The surface this binder covers lies on a MerR family transcriptional regulator from Lactobacillaceae, whose sequence here may be a single domain. Tyrosines and an isoleucine form a hydrophobic patch, bordered by threonines, a serine and side chains of both charges.

Target sequence: MQIGEFSRQTDLTIDTLRYYEEVGLLRPTRTAGNHRQYQSKDIDWVNFLKRLKQTGMSIRNMQRYAQLRYIGNQTIPERLILLQKQEAQLNDLMVATQANLDFLHQKMTTYHEMQESDFESH

Starting design, a 66-residue minibinder: DDDPNMTLEDAESRLRIAYGAYTNDGLFPNAEDRRFVAEALRRLNRRFGFTGESAERYEAFIAALQ

Here is the predicted structure of the unmutated complex.
Amino acid sequence: MQIGEFSRQTDLTIDTLRYYEEVGLLRPTRTAGNHRQYQSKDIDWVNFLKRLKQTGMSIRNMQRYAQLRYIGNQTIPERLILLQKQEAQLNDLMVATQANLDFLHQKMTTYHEMQESDFESH
Amino acid sequence: DDDPNMTLEDAESRLRIAYGAYTNDGLFPNAEDRRFVAEALRRLNRRFGFTGESAERYEAFIAALQ
Repeated sequence: MQIGEFSRQTDLTIDTLRYYEEVGLLRPTRTAGNHRQYQSKDIDWVNFLKRLKQTGMSIRNMQRYAQLRYIGNQTIPERLILLQKQEAQLNDLMVATQANLDFLHQKMTTYHEMQESDFESH
Repeated sequence: DDDPNMTLEDAESRLRIAYGAYTNDGLFPNAEDRRFVAEALRRLNRRFGFTGESAERYEAFIAALQ
């Protein structure tokens, strides 16, 4: 399929798909007419890249992941290291988010106790 | 930036494409990615010297990436 249909099926703009190609995340072939050609398996690859980006993975690390993937299955151990690093960053974010929630919960508990204490005093 | 045969027109296309990815899809949401893109664009501008509409887009985009 060509870039217009691929853009529709991946829900990414043509500019984003061209950017992915420029930075090495996506490597479409060319037709005899010099048009970009994408395969159905490229849809799955782009959807995976979108999920990696949603984890907060940087473009630089996504470039390294893509480079390793295009080399072949022998690079799976190195790709796992990149994914484990991203997992650690997400775990750190979860811990920080939980601490912020605990802070808010503690404050709300204090205010609820003050409201109940006022009722009890009266 | 690694291509010795790159032209000013190629650099202007890269600027337009990156800007479109940013404005249409929010491609650079964190500081690391913003620095990565800004550094790449600054290298292109140092090598080629954007002028006219491209210079205006470059300056606006660099400011937005800060």

All structures and outcomes here are computed by a structure prediction model rather than measured, so real binding may differ.

The binder meets the target with helix 1, helix 2 and the loop between them. Each variant is made from, and compared with, the parent sequence, meaning the best design up to that point.

## F28H

What happens when histidine replaces F28 in the binder's connecting loop? The mutation is predicted to be strongly deleterious. F28 rests against target Y19 and I59, whereas the variant has no reliable placement on the target. Histidine keeps a ring but is smaller and more polar, which probably suits these hydrophobic neighbours poorly. The starting design remains the parent sequence.

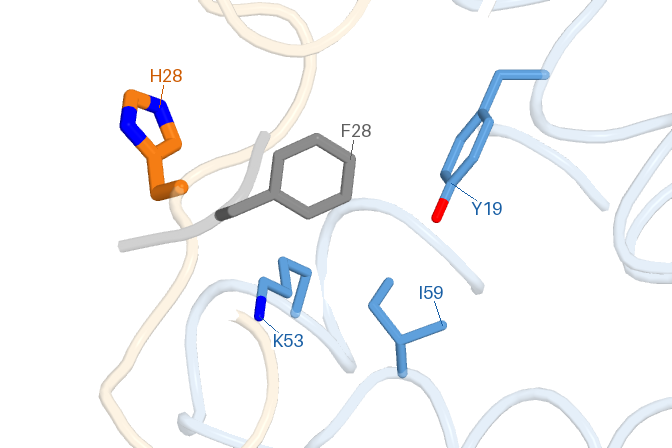
F28H near target Y19, K53 and I59, with the old side chain in gray, the new one in orange and target residues in blue. Only one of the repeated predictions is pictured each time, with dashes for its possible hydrogen bonds; the text counts only contacts that most of the models share.

## A18K and D25S

How does helix 1 respond to A18K with D25S? This variant is predicted to bind far worse and is dropped. In the parent sequence, A18 touches target Y19, and D25 hydrogen bonds to target T13 and T16. The variant's position is uncertain. Lysine may crowd the tyrosine, and serine may weaken the hydrogen bonding, but their effects cannot be separated.

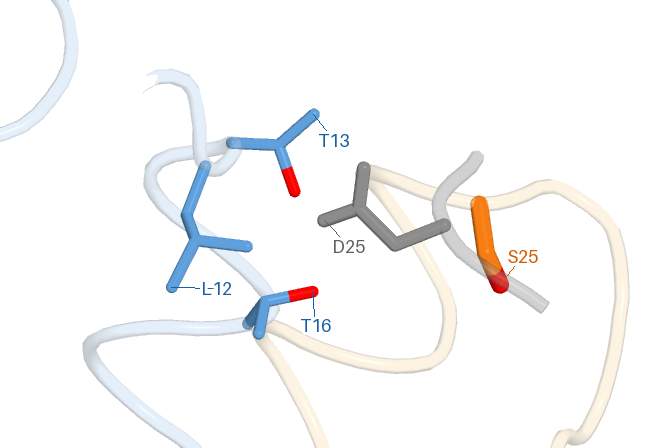
D25S near target L12, T13 and T16, with the variant overlaid on the parent's pose.

## G20R and D25S

What if D25S is paired with G20R, also in helix 1? The combination is predicted to be neutral, so the parent sequence stays. Binder G20 only grazes target D15, while arginine lies against it and forms a salt bridge. S25 still hydrogen bonds to target T13 and T16 but loses the bond to the T13 backbone. Binder N24 also loses contact with T13, and binder A21 shifts from target T16 to Y19. The gains may simply offset the losses.

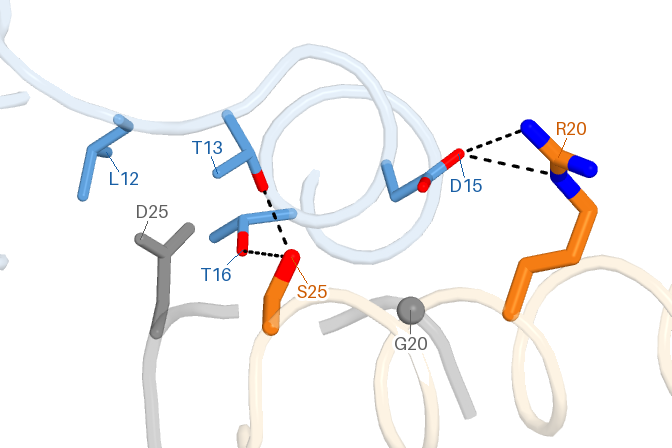
G20R and D25S beside target L12, T13, D15 and T16.

## D2E

Does D2E, in the binder's N-terminal loop, make a difference? It is about level with the parent sequence by the score and is not kept. Neither residue makes a lasting contact with the target, and the charge is unchanged.

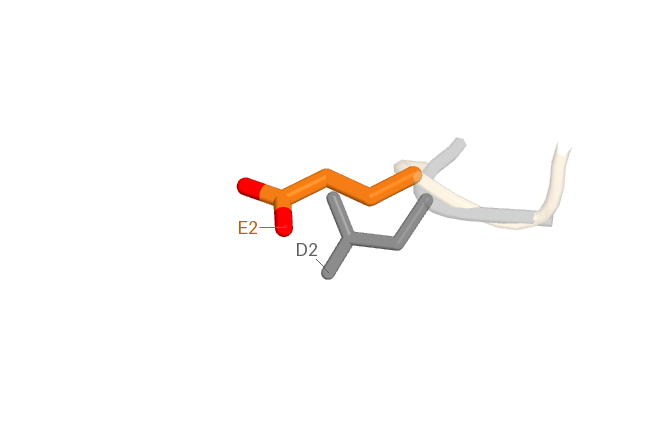
D2E, with no target residue near enough to draw.

## G20D

How does aspartate fare in place of G20 in helix 1? It is predicted to destabilize the complex greatly and is discarded. The glycine just reaches target D15, and the variant has no dependable binding geometry. Since the larger arginine is tolerated here alongside D25S, repulsion between the aspartates is a likelier cause than size.

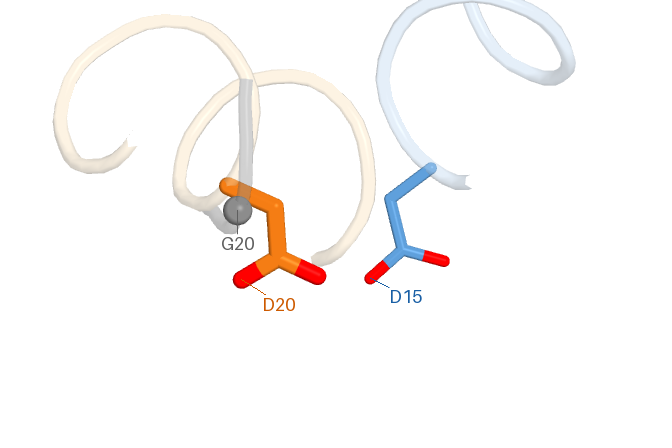
G20D beside target D15.

## F28M and D33R

What follows from F28M in the loop plus D33R in helix 2? The pair is far inferior by the score and is not retained. In the parent sequence, F28 contacts target Y19 and I59, while D33 forms a salt bridge with target K53 and hydrogen bonds to the I59 backbone. The variant's contacts cannot be assigned. Arginine could repel the lysine, and methionine lacks the flat ring, so either may contribute.

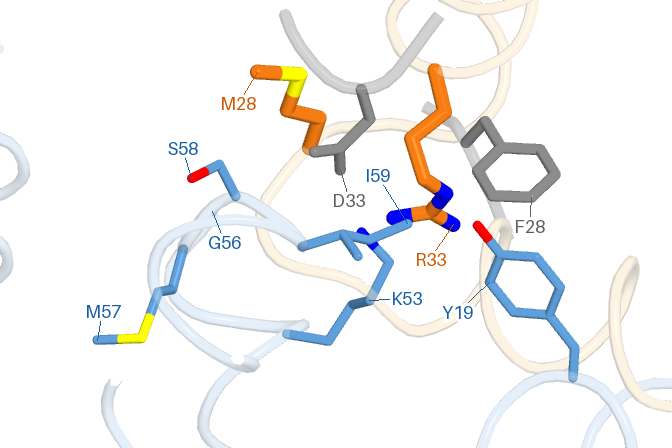
F28M and D33R overlaid on the parent's pose, near target Y19, K53, S58 and I59.

## L27V and E32R

What is the effect of L27V in the loop with E32R in helix 2? Predicted binding is much worse, and the parent sequence stands. Binder L27 nestles against target Y19 and Y20, and binder E32 hydrogen bonds to target S58, but the variant finds no convincing fit. Valine may be too short for the tyrosines, or arginine a poor partner for the serine.

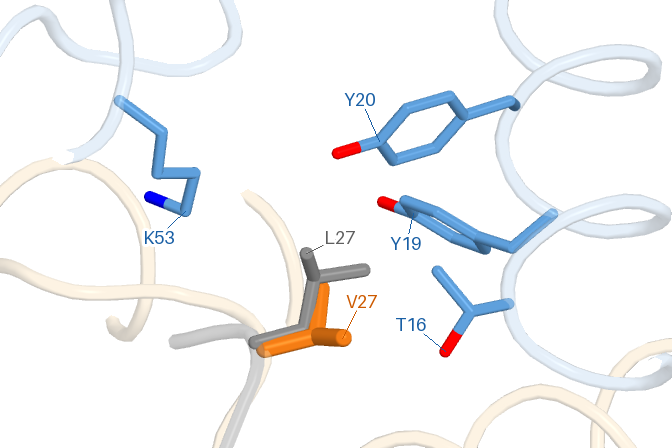
L27V superimposed on the parent's pose, with target T16, Y19, Y20 and K53.

## I17P and F36E

How do I17P in helix 1 and F36E in helix 2 affect the design? Together they are predicted to be highly deleterious, and neither is kept. Binder I17 lies along target R18, Y19 and E22, and binder F36 covers target I59. With both replaced, the binding mode is unresolved. Proline may distort helix 1, while glutamate would put a charge against a hydrophobic side chain.

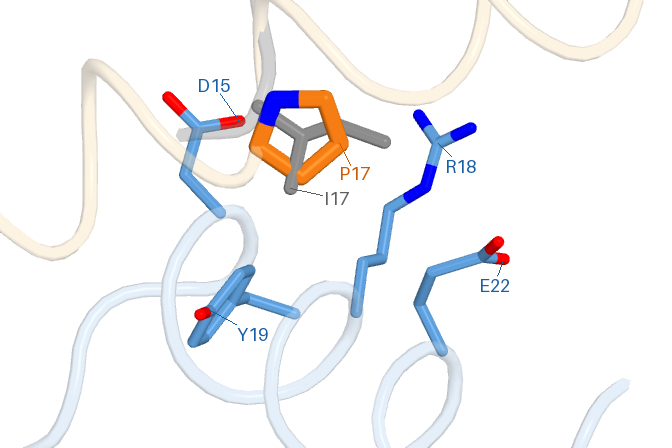
I17P near target D15, R18, Y19 and E22.

## A18W and L27K

What comes of combining A18W in helix 1 with L27K in the loop? The mutations are predicted to destabilize the complex severely and are set aside. Both original residues touch target Y19, with L27 also reaching target Y20, and the variant cannot be placed with confidence. Tryptophan may be too bulky for alanine's space, and lysine's charge may be costly to bury.

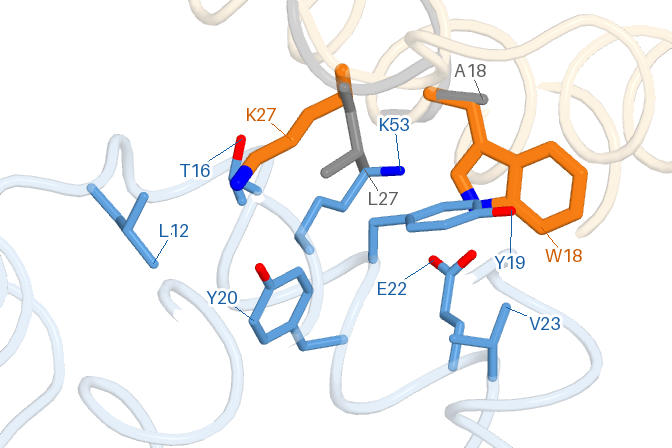
A18W and L27K overlaid on the parent's pose, among target residues including Y19, Y20, E22 and K53.

## L27A

What does the loop mutation L27A do alone? It is predicted to bind far worse, so leucine stays. Leucine's contact with target Y19 and Y20 gives way to an ill-defined complex. Here the effect belongs to position 27, suggesting that the tyrosines need a hydrophobic side chain with enough reach. The valine and lysine variants fit that reading.

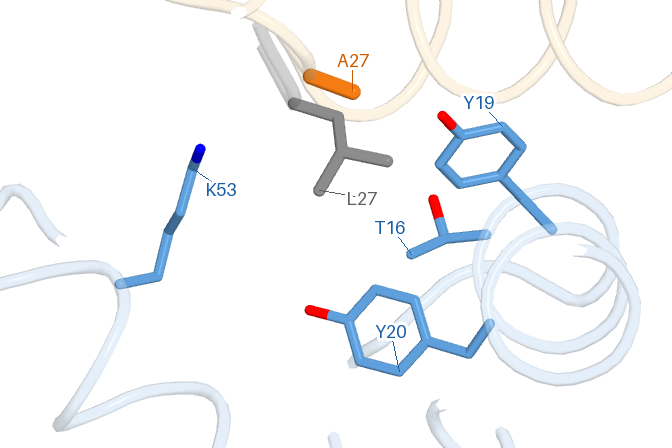
L27A with target T16, Y19, Y20 and K53.

## D25N

How does asparagine compare with D25 in helix 1? D25N is far inferior by the score and is rejected. Aspartate hydrogen bonds to target T13, including its backbone, and to T16, while the variant yields no trustworthy arrangement. Asparagine removes the charge and turns an acceptor into a donor, which may upset this network. Charge is not always required, though: the smaller serine keeps some of these bonds when G20R accompanies it.

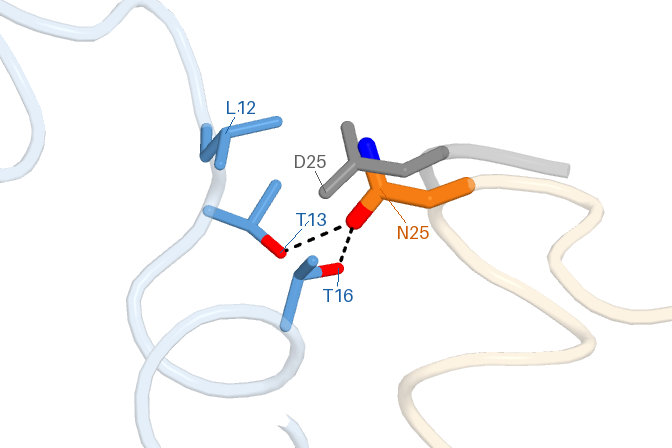
D25N beside target L12, T13 and T16.

## F36H

And if histidine replaces F36 in helix 2? The mutation is predicted to be strongly deleterious and is not adopted. Phenylalanine leans on target I59, but with histidine the binder's placement is unclear. As with the variant containing F36E, a polar group is probably a poor cover for the isoleucine.

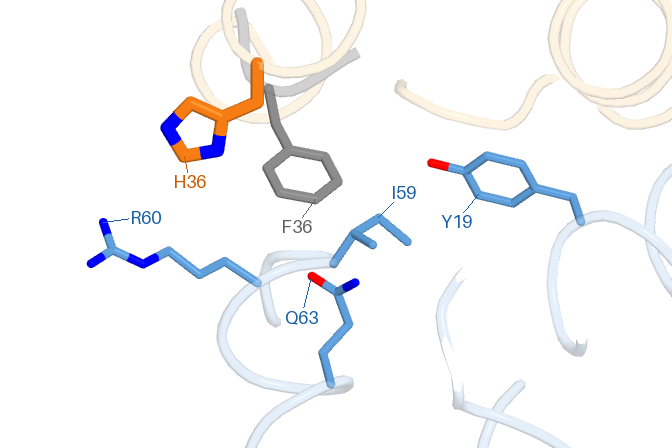
F36H near target Y19, I59, R60 and Q63.

## I62M

What does I62M in helix 3 do? It is predicted to be beneficial, and this variant becomes the parent sequence. Neither isoleucine nor methionine touches the target consistently, so the contacts do not explain the gain.

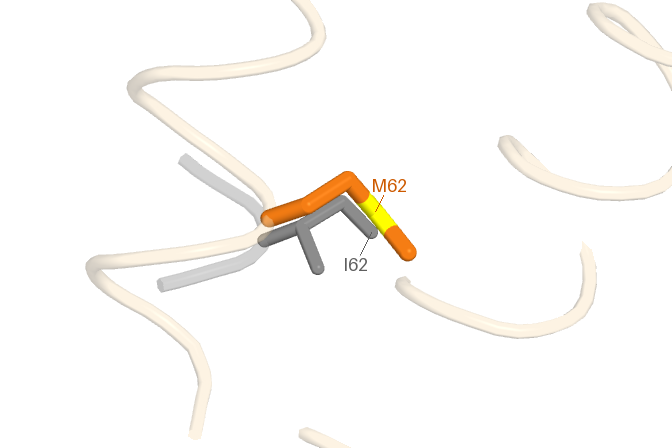
I62M, with no target residue within drawing range.

## A40P

How does helix 2 respond to A40P? The mutation is predicted to stabilize the complex and joins I62M in the parent sequence. Position 40 has no persistent target contact before or after. Elsewhere, binder L27 now reaches target I59, and binder V37 meets target Y19. Proline often bends or interrupts a helix, and here it may bring these side chains closer to the hydrophobic patch.

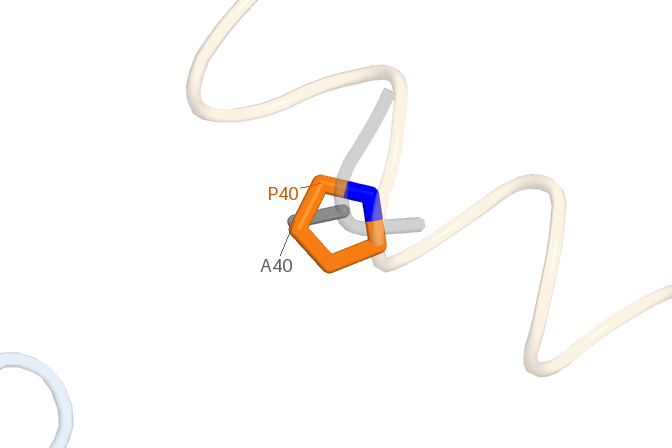
A40P, with no target residue close enough to show.

## I17Y and Y22H

What happens with I17Y and Y22H together in helix 1? The variant is predicted to bind better, and both mutations enter the parent sequence. Binder I17 contacts target R18 and Y19. Tyrosine keeps those contacts, extends to target D15 and hydrogen bonds to R18. Binder A21 also gains contact with target Y19, while binder D25 loses its packing against target T13.

Position 22 makes no steady target contact as either residue. Y17, with its broad ring and polar tip, is therefore the more plausible contributor, but neither mutation is tested alone.

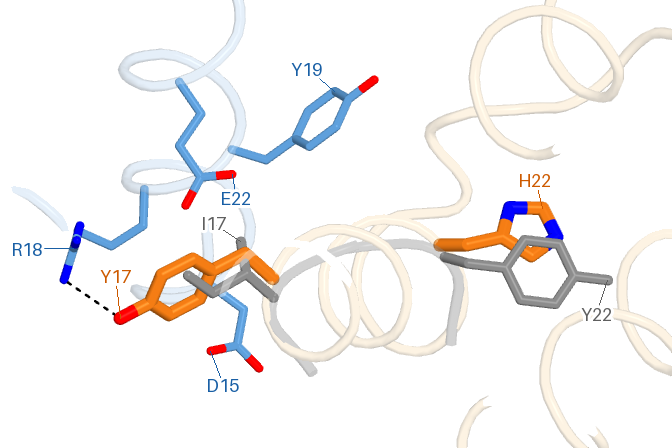
I17Y and Y22H with target D15, R18, Y19 and E22.

## D33L

How does leucine fare in place of D33 in helix 2? It is predicted to destabilize the complex greatly, so aspartate is retained. D33 pairs with target K53, touches S58 and hydrogen bonds to the I59 backbone. The variant has no well-defined position. Leucine's side chain can form neither polar interaction, which suggests a need for an acidic group, consistent with the variant containing D33R.

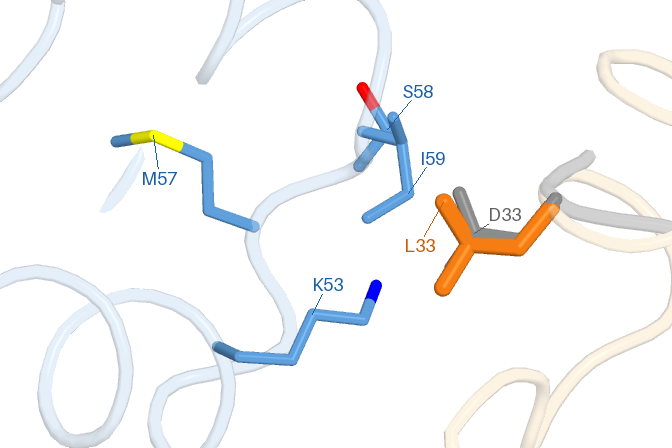
D33L superimposed on the parent's pose, beside target K53, M57, S58 and I59.

## F28P

What is the result of F28P in the loop? The variant is far inferior by the score and is dropped. F28 spans target Y19 and I59, and no reliable contacts can be read for proline. The loop may change shape, but loss of the large nonpolar ring is the feature shared with the histidine and methionine variants.

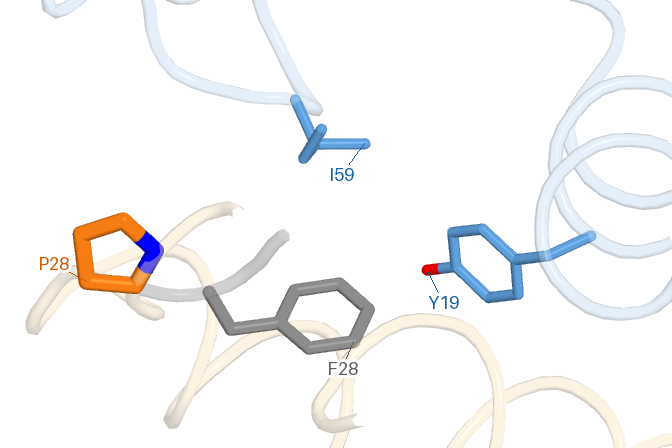
F28P overlaid on the parent's pose, with target Y19 and I59.

## A21H and P29E

What do A21H in helix 1 and P29E in the loop do together? They are predicted to be highly deleterious, leaving the parent sequence unchanged. Binder A21 tucks against target T16 and Y19, and binder P29 touches target K53. How the variant would sit is uncertain. Histidine may overfill a tight space, or losing proline may loosen the loop despite glutamate's possible attraction to the lysine.

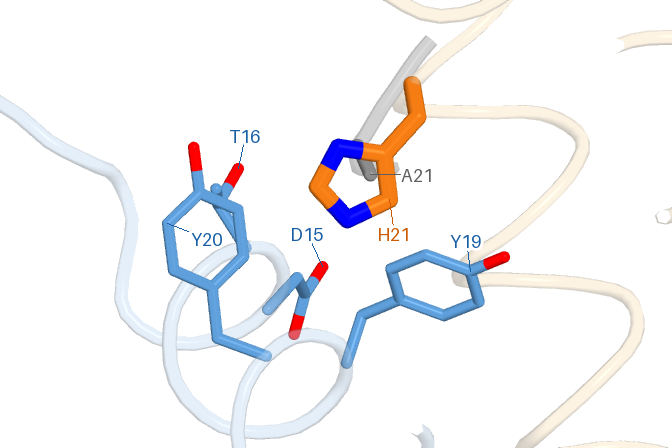
A21H near target D15, T16, Y19 and Y20.

## The final design

The best design carries I17Y, Y22H, A40P and I62M. It is far superior to the start by the score, and its interface is predicted with confidence.

Final sequence: DDDPNMTLEDAESRLRYAYGAHTNDGLFPNAEDRRFVAEPLRRLNRRFGFTGESAERYEAFMAALQ

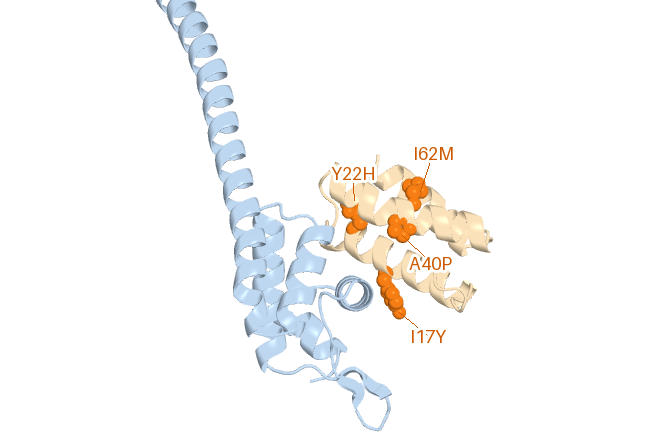
The whole final complex, with the target in pale blue, the binder in pale orange and side chains that differ from the start as orange spheres.

## What this target wants from a binder

The predictions favor hydrophobic cover for target Y19, Y20 and I59, supplied by leucine at binder position 27 and phenylalanines at 28 and 36. In the final design, F36 also reaches target R60 and Q63. Alanine appears to suit binder positions 18 and 21, although larger residues there are tested only alongside other mutations.

Around this patch, the predictions favor aspartate at binder position 25 for target T13 and T16, and at 33 for target K53 and the I59 backbone. Binder E32 adds a hydrogen bond to target S58. Tyrosine at binder position 17, introduced with Y22H, extends the interface along target D15 and R18. A40P and I62M are also favored, though neither makes steady contact with the target.

The predictions argue against shortening binder L27, making F28 or F36 more polar, putting proline at 28, replacing D25 with asparagine, removing the acid at 33, or placing an acid at 20 opposite target D15.